The starting design was a 112-residue nanobody set against a glutaredoxin from Spirochaetota. Structures and outcomes alike were computed, so the effects on binding, however believable, remain predictions. Residues are numbered sequentially along each chain, with no antibody scheme.

The target: MWGKKTKQPQGSPLESIPFTTVEGHQATQPLTVFALSTCGFCRRAITFLNDSGVAYRYVYMDKLDKPSQDAVRAYVKQTFHTMLSYPFLCIGEDDYLTGFIRASWEKELGNG

The starting nanobody: EVQLVESGGGLVQAGGSLRLSCVASGITDGLIMMAWYRQPPGNERDWVATIYEDETDYADSVKGRFTVSRDNAKNTLYLQMNSLEPEDTATYYCWDNYRGIWGQGTLVTVSS

Co-folded model of the target and the binder:
């Protein structure tokens, strides 16, 4: 029997992604947004989260290099069993919302 | 069972026009939030346009050339594509954001 090195890095698929972190009150689950900088509904979603005062992180996919984009797409497919669409709100690794429909995002972040 | 079927793709010369349709079957609430995405050969699926209520939004690369619209009486989403360029060559996918459903895609090839 040969010993295994702990050489396999603890690499979350998103470890190298340059998220922007927005401070605020902690939601029940960590919130992550994948967005496009040129997408109006993405900007509305980010404005909504900012106005809510919740802590979250986001990244603009259109500003990532190709390997990083591939990593995010693979993560979304493996974790949530769907293809990336915009904006994409990860709610921990348990659930997601995609597309900005205010009522849906209010329900997720409100008293629920 | 809800299904989305795109049609209207084909071969068109640069500078030409094409109208894509996406018919949703099996729905009772009408179209709510819908989008078009496209996947160029060898590339990832990219956002093109979104329609929600009376609001539309477009990727910068298609603004002024493409128009998204819908006919709720026919449960049909449309994409009017004008001034087509070879870079518009892709498989175009209908996305029902509210229900989380993708269509099967329709191929558009723009020749120079």
């Amino acid at each position: 029997m040969w010993g295994k090195k702990t050489k396999q890095p603890q690499g979350s698929p998103l470890e190298s992604i340059p998220f922007t972190t927005v401070e605020g009150h902690q939601a029940t689950q960590p919130l992550t947004v994948f967005a496009l900088s040129t997408c109006g509904f993405c900007r509305r979603a980010i404005t909504f989260l900012n106005d809510s005062g919740v802590a979250y992180r986001y990244v603009y996919m259109d500003k990532l290099d190709k390997p990083s984009q591939d990593a995010v797409r693979a993560y979304v497919k493996q974790t949530f069993h769907t293809m990336l669409s915009y904006p994409f709100l990860c709610i921990g690794e348990d659930d997601y919302l995609t597309g900005f429909i205010r009522a849906s995002w209010e329900k997720e972040l409100g008293n629920g | 069972e809800v299904q989305l079927v795109e049609s209207g793709g084909g071969l068109v010369q640069a500078g030409g026009s094409l109208r894509l349709s996406c018919v949703a079957s099996g729905i009772t609430d009408g179209l709510i939030m819908m989008a078009w995405y496209r996947q160029p050969p060898g590339n990832e699926r990219d956002w093109v346009a979104t329609i929600y209520e009376d609001e539309t939004d477009y990727a910068d690369s298609v603004k002024g050339r493409f128009t998204v619209s819908r006919d709720n009486a026919k449960n049909t989403l449309y994409l009017q594509m004008n001034s087509l360029e070879p870079e518009d060559t892709a498989t175009y996918y209908c996305w029902d954001n509210y229900r989380g459903i993708w269509g099967q895609g329709t191929l558009v090839t723009v020749s120079s």

The binder's M33, T50, Y52 and D57 gathered around the target's helical F41, and its E55 paired with target R44. From the framework, Y37, R45 and W47 lay against target loops, while CDR3 reached target S85, T98 and G99.

## Design 1: I32Y and M33Q

Both mutations fell in CDR1, where I32 had no steady contact and M33 rested on target F41, G99, F100 and I101. With these changes, the complex was predicted to be far less stable. No reliable pose emerged, so neither could be singled out, and the starting design remained the lead.

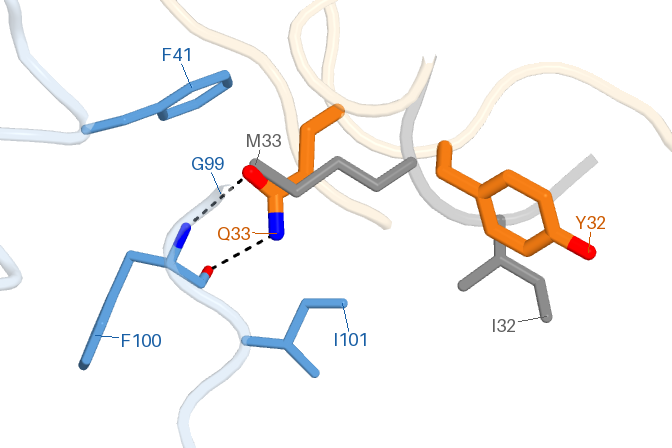
M33Q and I32Y near target F41, G99, F100 and I101, with old side chains gray, new ones orange and target residues blue. In every panel, a dashed line is a polar contact in that particular model; the description keeps to bonds found in a majority of the models.

## Design 2: W95Q

In CDR3, W95 lay against target S85. In the W95Q variant, modelled binding was stronger, making this the current lead. Glutamine hydrogen-bonded to S85, probably suiting that small polar residue better than tryptophan had, even though binder M33 and N97 each lost some contact.

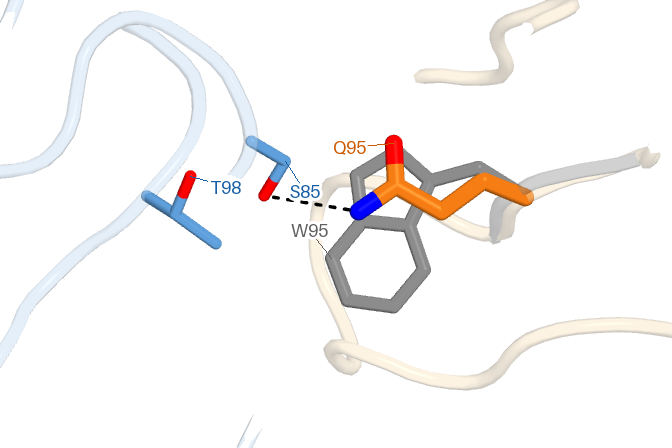
W95Q with target S85 and T98.

## Design 3: Y58R and Y98F

The binder's Y58, in CDR2, grazed target T38, and its Y98, in CDR3, leaned on target I101. This variant was dropped, with weaker predicted binding. Both new residues kept those contacts. Elsewhere, binder D46 gained a salt bridge to target R73 and binder W102 left target M83, but the contacts offered no clear explanation.

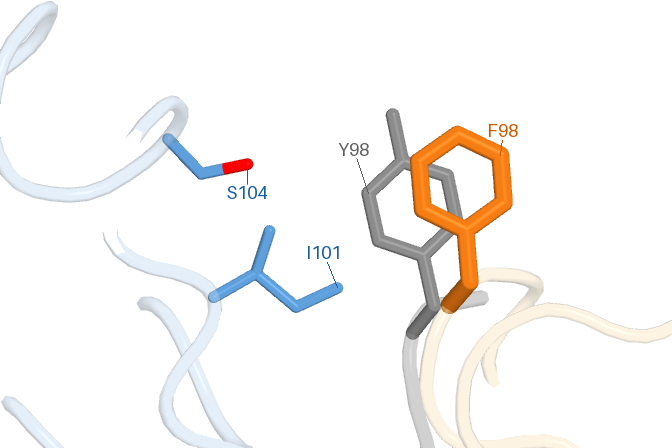
Y98F with target I101 and S104.

## Design 4: E55Y and Q95Y

These mutations replaced two polar links, E55's salt bridge to target R44 and Q95's hydrogen bond to target S85. What they did, basically, was leave predicted binding about where it was, so the lead stood. Y55 lay against target F41 and R44, while Y95 packed and hydrogen-bonded with target S85 and T98. The new contacts may have offset the lost charge pair.

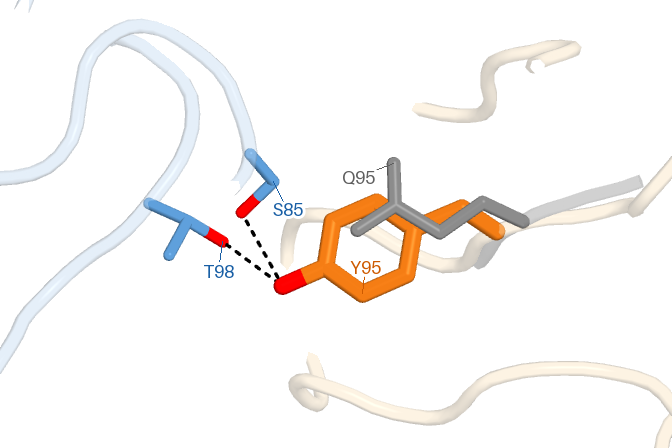
Q95Y with target S85 and T98.

## Design 5: M33F and E55S

In the current lead, M33 touched target F41, G99 and I101, and E55 paired with target R44. Given both mutations, the modelled complex was much less stable. F33 added contact with target F100, while S55 touched F41 and made no salt bridge. A rigid ring at 33, the uncompensated loss at 55, or both could have been responsible.

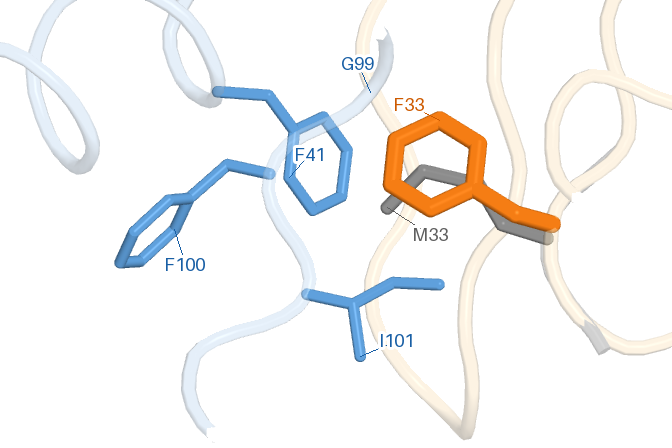
M33F with target F41, G99, F100 and I101.

## Design 6: Y52E and E55F

Within CDR2, Y52 covered target F41 and I101, beside E55 and its link to target R44. In this variant, predicted binding was far weaker than in the current lead, and no pose could be trusted. A carboxylate facing two hydrophobic side chains was a plausible cause, though it was not tested alone.

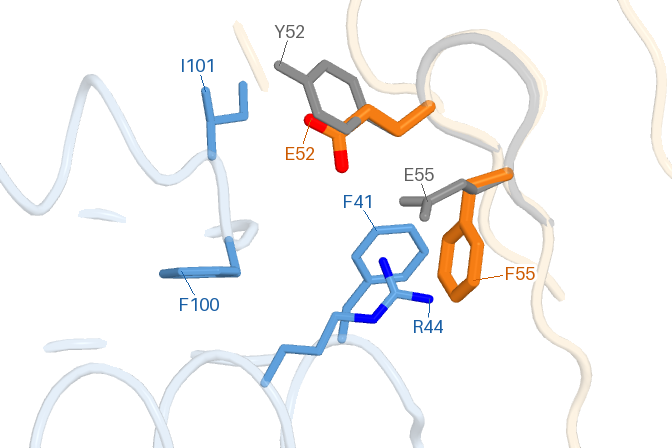
Y52E and E55F, laid onto the earlier design's pose, with target F41, R44, F100 and I101.

## Design 7: T50K and N97H

T50, in CDR2, sat against target F41, while N97, in CDR3, only brushed target S85, Y86, T98 and G99. The pair was discarded, being expected to bind far worse. Its placement was uncertain; perhaps a long, charged lysine fitted poorly beside F41, though the histidine could also have mattered.

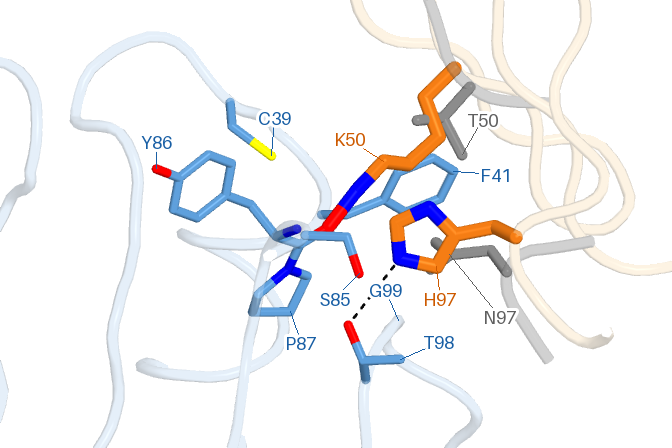
N97H and T50K near target F41, S85, Y86, T98 and G99.

## Design 8: D57E and N97Q

Each mutation lengthened a side chain by one carbon. D57, in CDR2, hydrogen-bonded to the target's G40 backbone and touched F41; N97 made only glancing contacts. Together they boosted predicted binding and became the current lead.

E57 kept its contacts and added packing against G40. Q97 reached the target's Y86 backbone and settled on T98 and G99, while binder W102 gained a hydrogen bond to target T82. Extra reach probably helped, though the credit could not be divided.

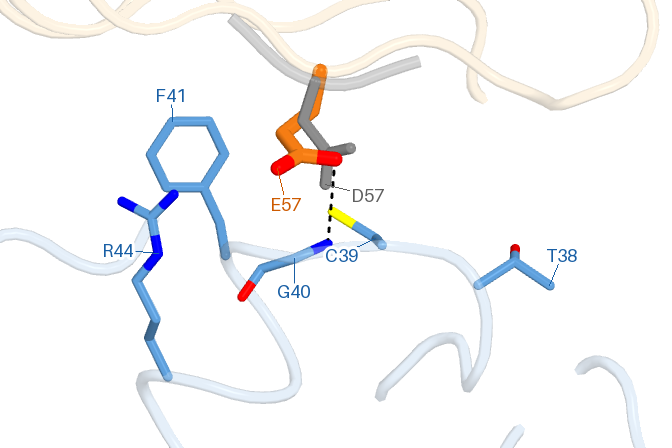
D57E with target G40, F41 and R44.

## Design 9: M33W

M33 now touched target F41, G99, F100 and I101. With tryptophan in its place, the complex was computed to be far less stable. W33 retained only I101, and binder Y52, Q97 and W102 all lost contacts. The large ring seemingly failed to fit and disturbed its neighbours.

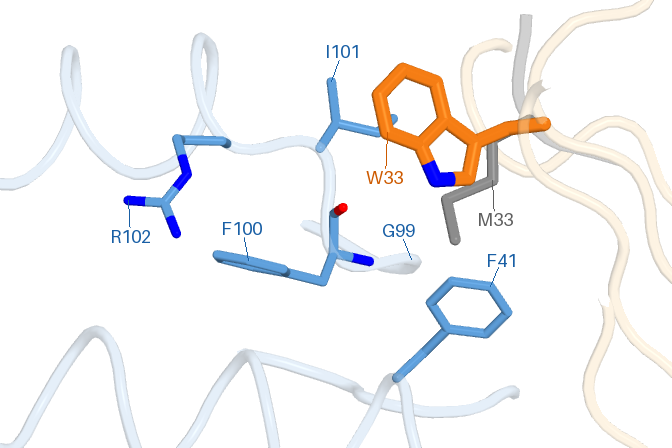
M33W with target F41, G99, F100 and I101.

## Design 10: M33I and Q97N

Here the methionine on that same patch changed along with Q97, which bonded to the target's Y86 backbone. Modelled binding was much weaker than in the current lead. I33 held only target G99 and I101, and N97 lost the hydrogen bond. Isoleucine's branching or asparagine's shorter reach might have been to blame.

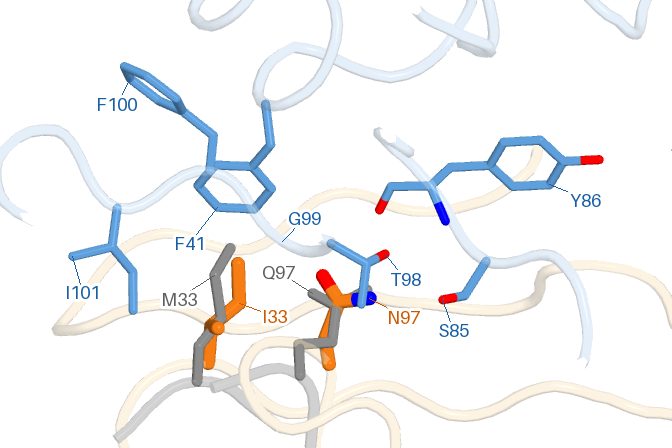
M33I and Q97N with target F41, Y86, T98, G99 and I101.

## Design 11: I32L and G100M

The binder's I32 skimmed target I101, and its G100, in CDR3, barely met target Y96. This variant was set aside, with far poorer predicted binding. Without a dependable pose, the contacts could not say why.

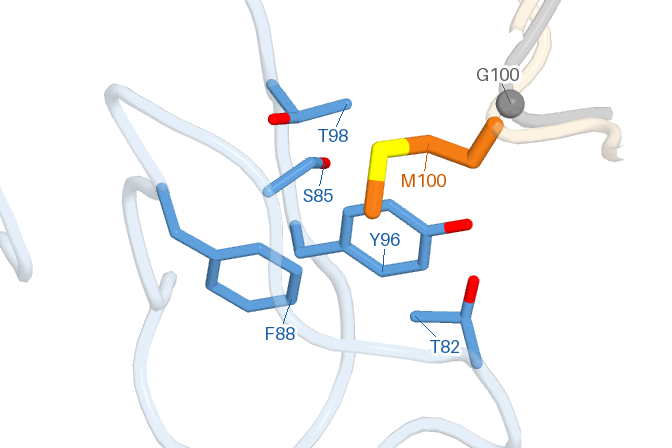
G100M, laid onto the earlier design's pose, with target T82, Y96 and T98.

## Design 12: Q97S

Q97 bonded to the target's Y86 backbone and rested on T98 and G99. What serine did, essentially, was reduce predicted binding, leaving the lead unchanged. Apparently too short to reach Y86, it only brushed T98 and G99, and binder W102 lost its bond to target T82.

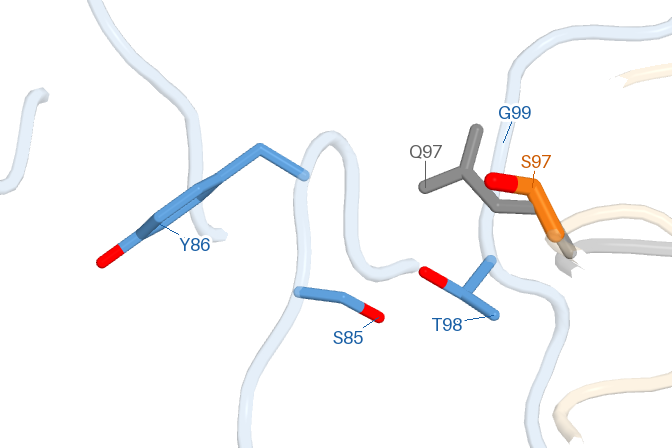
Q97S with target Y86, T98 and G99.

## Design 13: Q97S and G100Q

The same mutation at 97 came with a replacement for G100, which hardly touched target Y96. With both, the complex was predicted to be more stable, and this became the current lead.

S97 rested on target T98, while Q100 lay against Y96, in a target strand, and hydrogen-bonded to its backbone. Since Q97S alone had lost ground, the gain pointed to G100Q, whose amide could reach a backbone group that glycine could not.

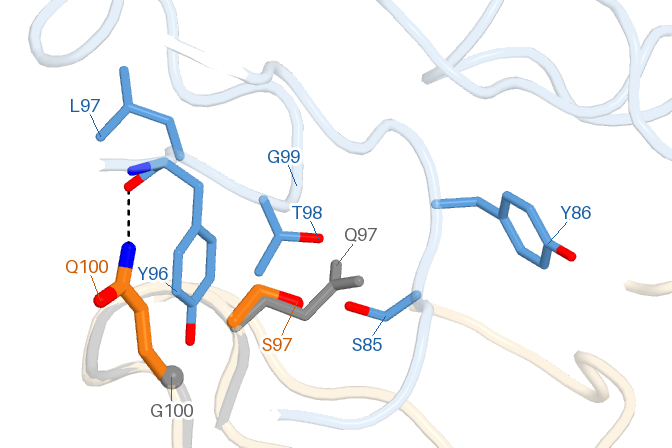
Q97S and G100Q with target Y86, Y96 and T98.

## Design 14: Y52R and Q100P

Y52 covered target F41 and I101, and Q100 held target Y96. In this variant, computed binding was far weaker. R52 kept F41 and bonded to the target's F100 backbone, but sat near the like-charged R44. P100 touched target Y96 and T98 without a hydrogen bond. Repulsion and the missing bond may both have contributed.

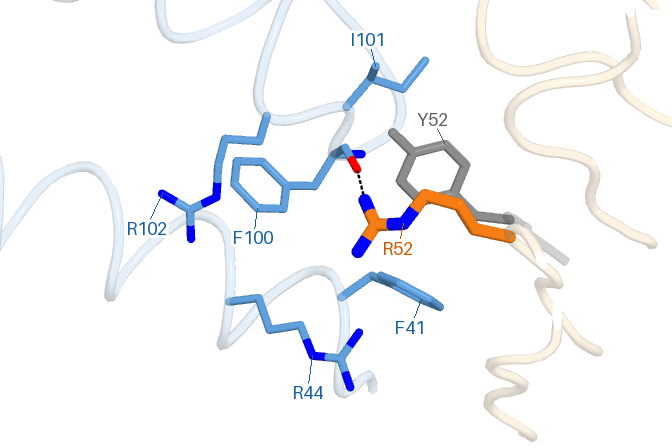
Y52R with target F41, R44, F100 and I101.

## Design 15: S97Q and Q100N

S97 rested on target T98, and Q100 bonded to the target's Y96 backbone. The variant was dropped for weaker predicted binding. Q97 regained the target's Y86 backbone, and N100 hydrogen-bonded to target T82 and Y96. However, packing on Y96 vanished, as did binder W102's bond to T82, perhaps outweighing the additions.

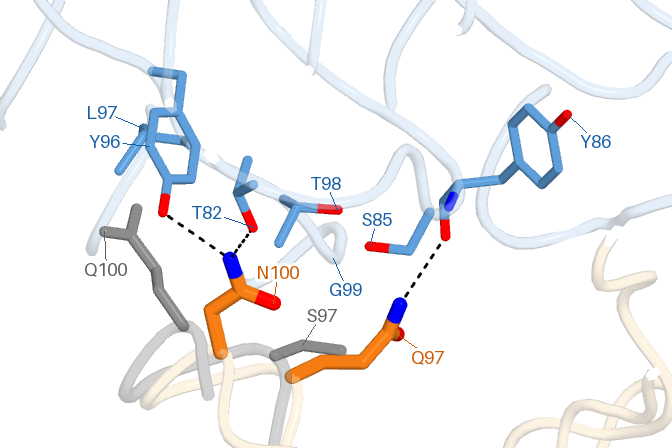
Q100N and S97Q with target T82, Y86, Y96 and T98.

## Design 16: E55S and S97Y

E55 paired with target R44, and S97 touched target T98. Changing both sharply reduced predicted binding and left no credible pose. Tyrosine may have crowded the target's surface, but the removal of E55's charge confounded that reading.

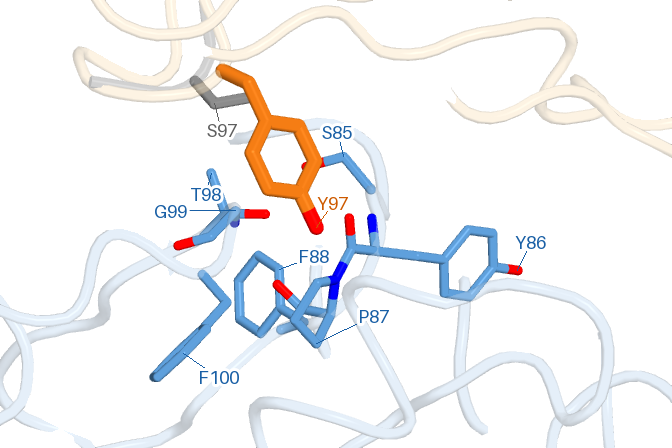
S97Y, laid onto the earlier design's pose, with target S85, Y86, T98 and G99.

## Design 17: T50V and Q100E

Both mutations preserved shape, at T50 against target F41 and at Q100 on target Y96. With them, the modelled complex was less stable than the current lead. V50 and E100 kept their packing, but the backbone hydrogen bond disappeared. Glutamate lacks glutamine's donor group, a likely reason, although valine's part was not isolated.

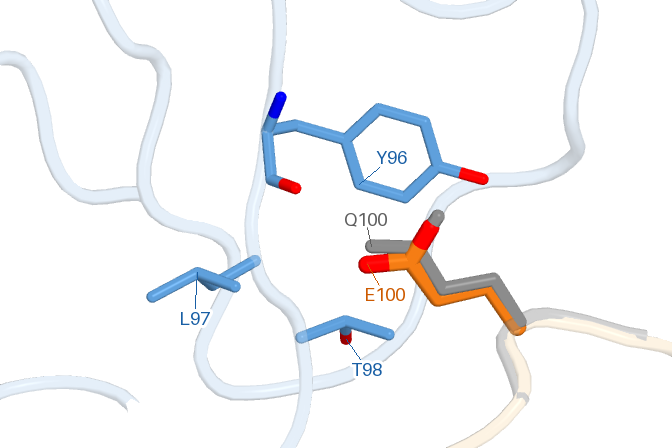
Q100E with target Y96, L97 and T98.

## Design 18: M33S and S97T

M33 spanned target F41, G99, F100 and I101, and S97 touched target T98. In this variant, predicted binding was about as strong as in the current lead, which stayed. S33 kept only I101, but T97 added target G99, binder Y52 bonded to the target's R102 backbone, and binder E55 touched F41. These gains may have compensated for the smaller side chain.

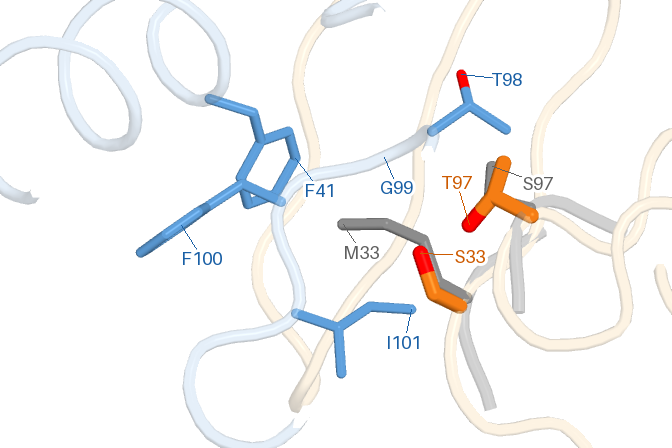
M33S and S97T with target F41, T98, G99, F100 and I101.

## What this target wanted

The best overall was design 13, carrying D57E, W95Q, N97S and G100Q. It had a confidently modelled interface and far better predicted binding than the start.

Its sequence: EVQLVESGGGLVQAGGSLRLSCVASGITDGLIMMAWYRQPPGNERDWVATIYEDETEYADSVKGRFTVSRDNAKNTLYLQMNSLEPEDTATYYCQDSYRQIWGQGTLVTVSS

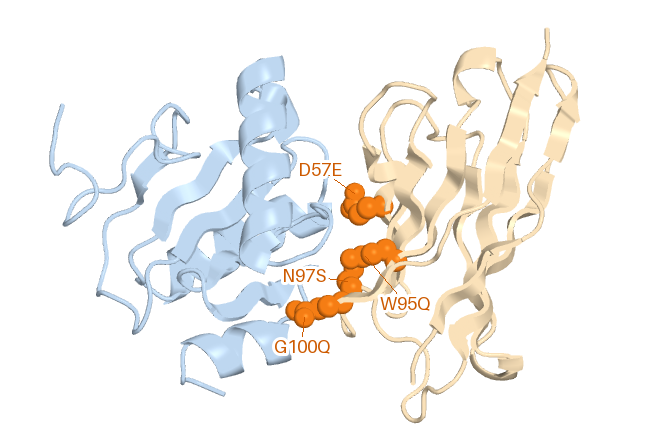
The final complex, with the target pale blue, the binder pale orange and side chains differing from the start as orange spheres.

The predictions favored covering the target's F41 and I101 with uncharged side chains: tyrosine at binder position 52, threonine at 50 and flexible methionine at 33, where serine was also tolerated alongside S97T. Beside these, E57 held the target's G40 backbone and E55 paired with R44, though tyrosine could stand in at 55 alongside Q95Y. Framework Y37, R45, W47 and W102 lay along the target's loops.

In CDR3, the predictions favored hydrogen bonders with enough reach: glutamine at 95 for target S85, and at 100 for the target's Y96 backbone. Position 97 depended on context, with glutamine beating serine beside G100, and serine serving well beside Q100.

They argued most directly against tryptophan at 33. More tentatively, since these came in paired mutations, they disfavored other rings or branching there, charges at 50 or 52, rings at 97, and giving up glutamine at 100.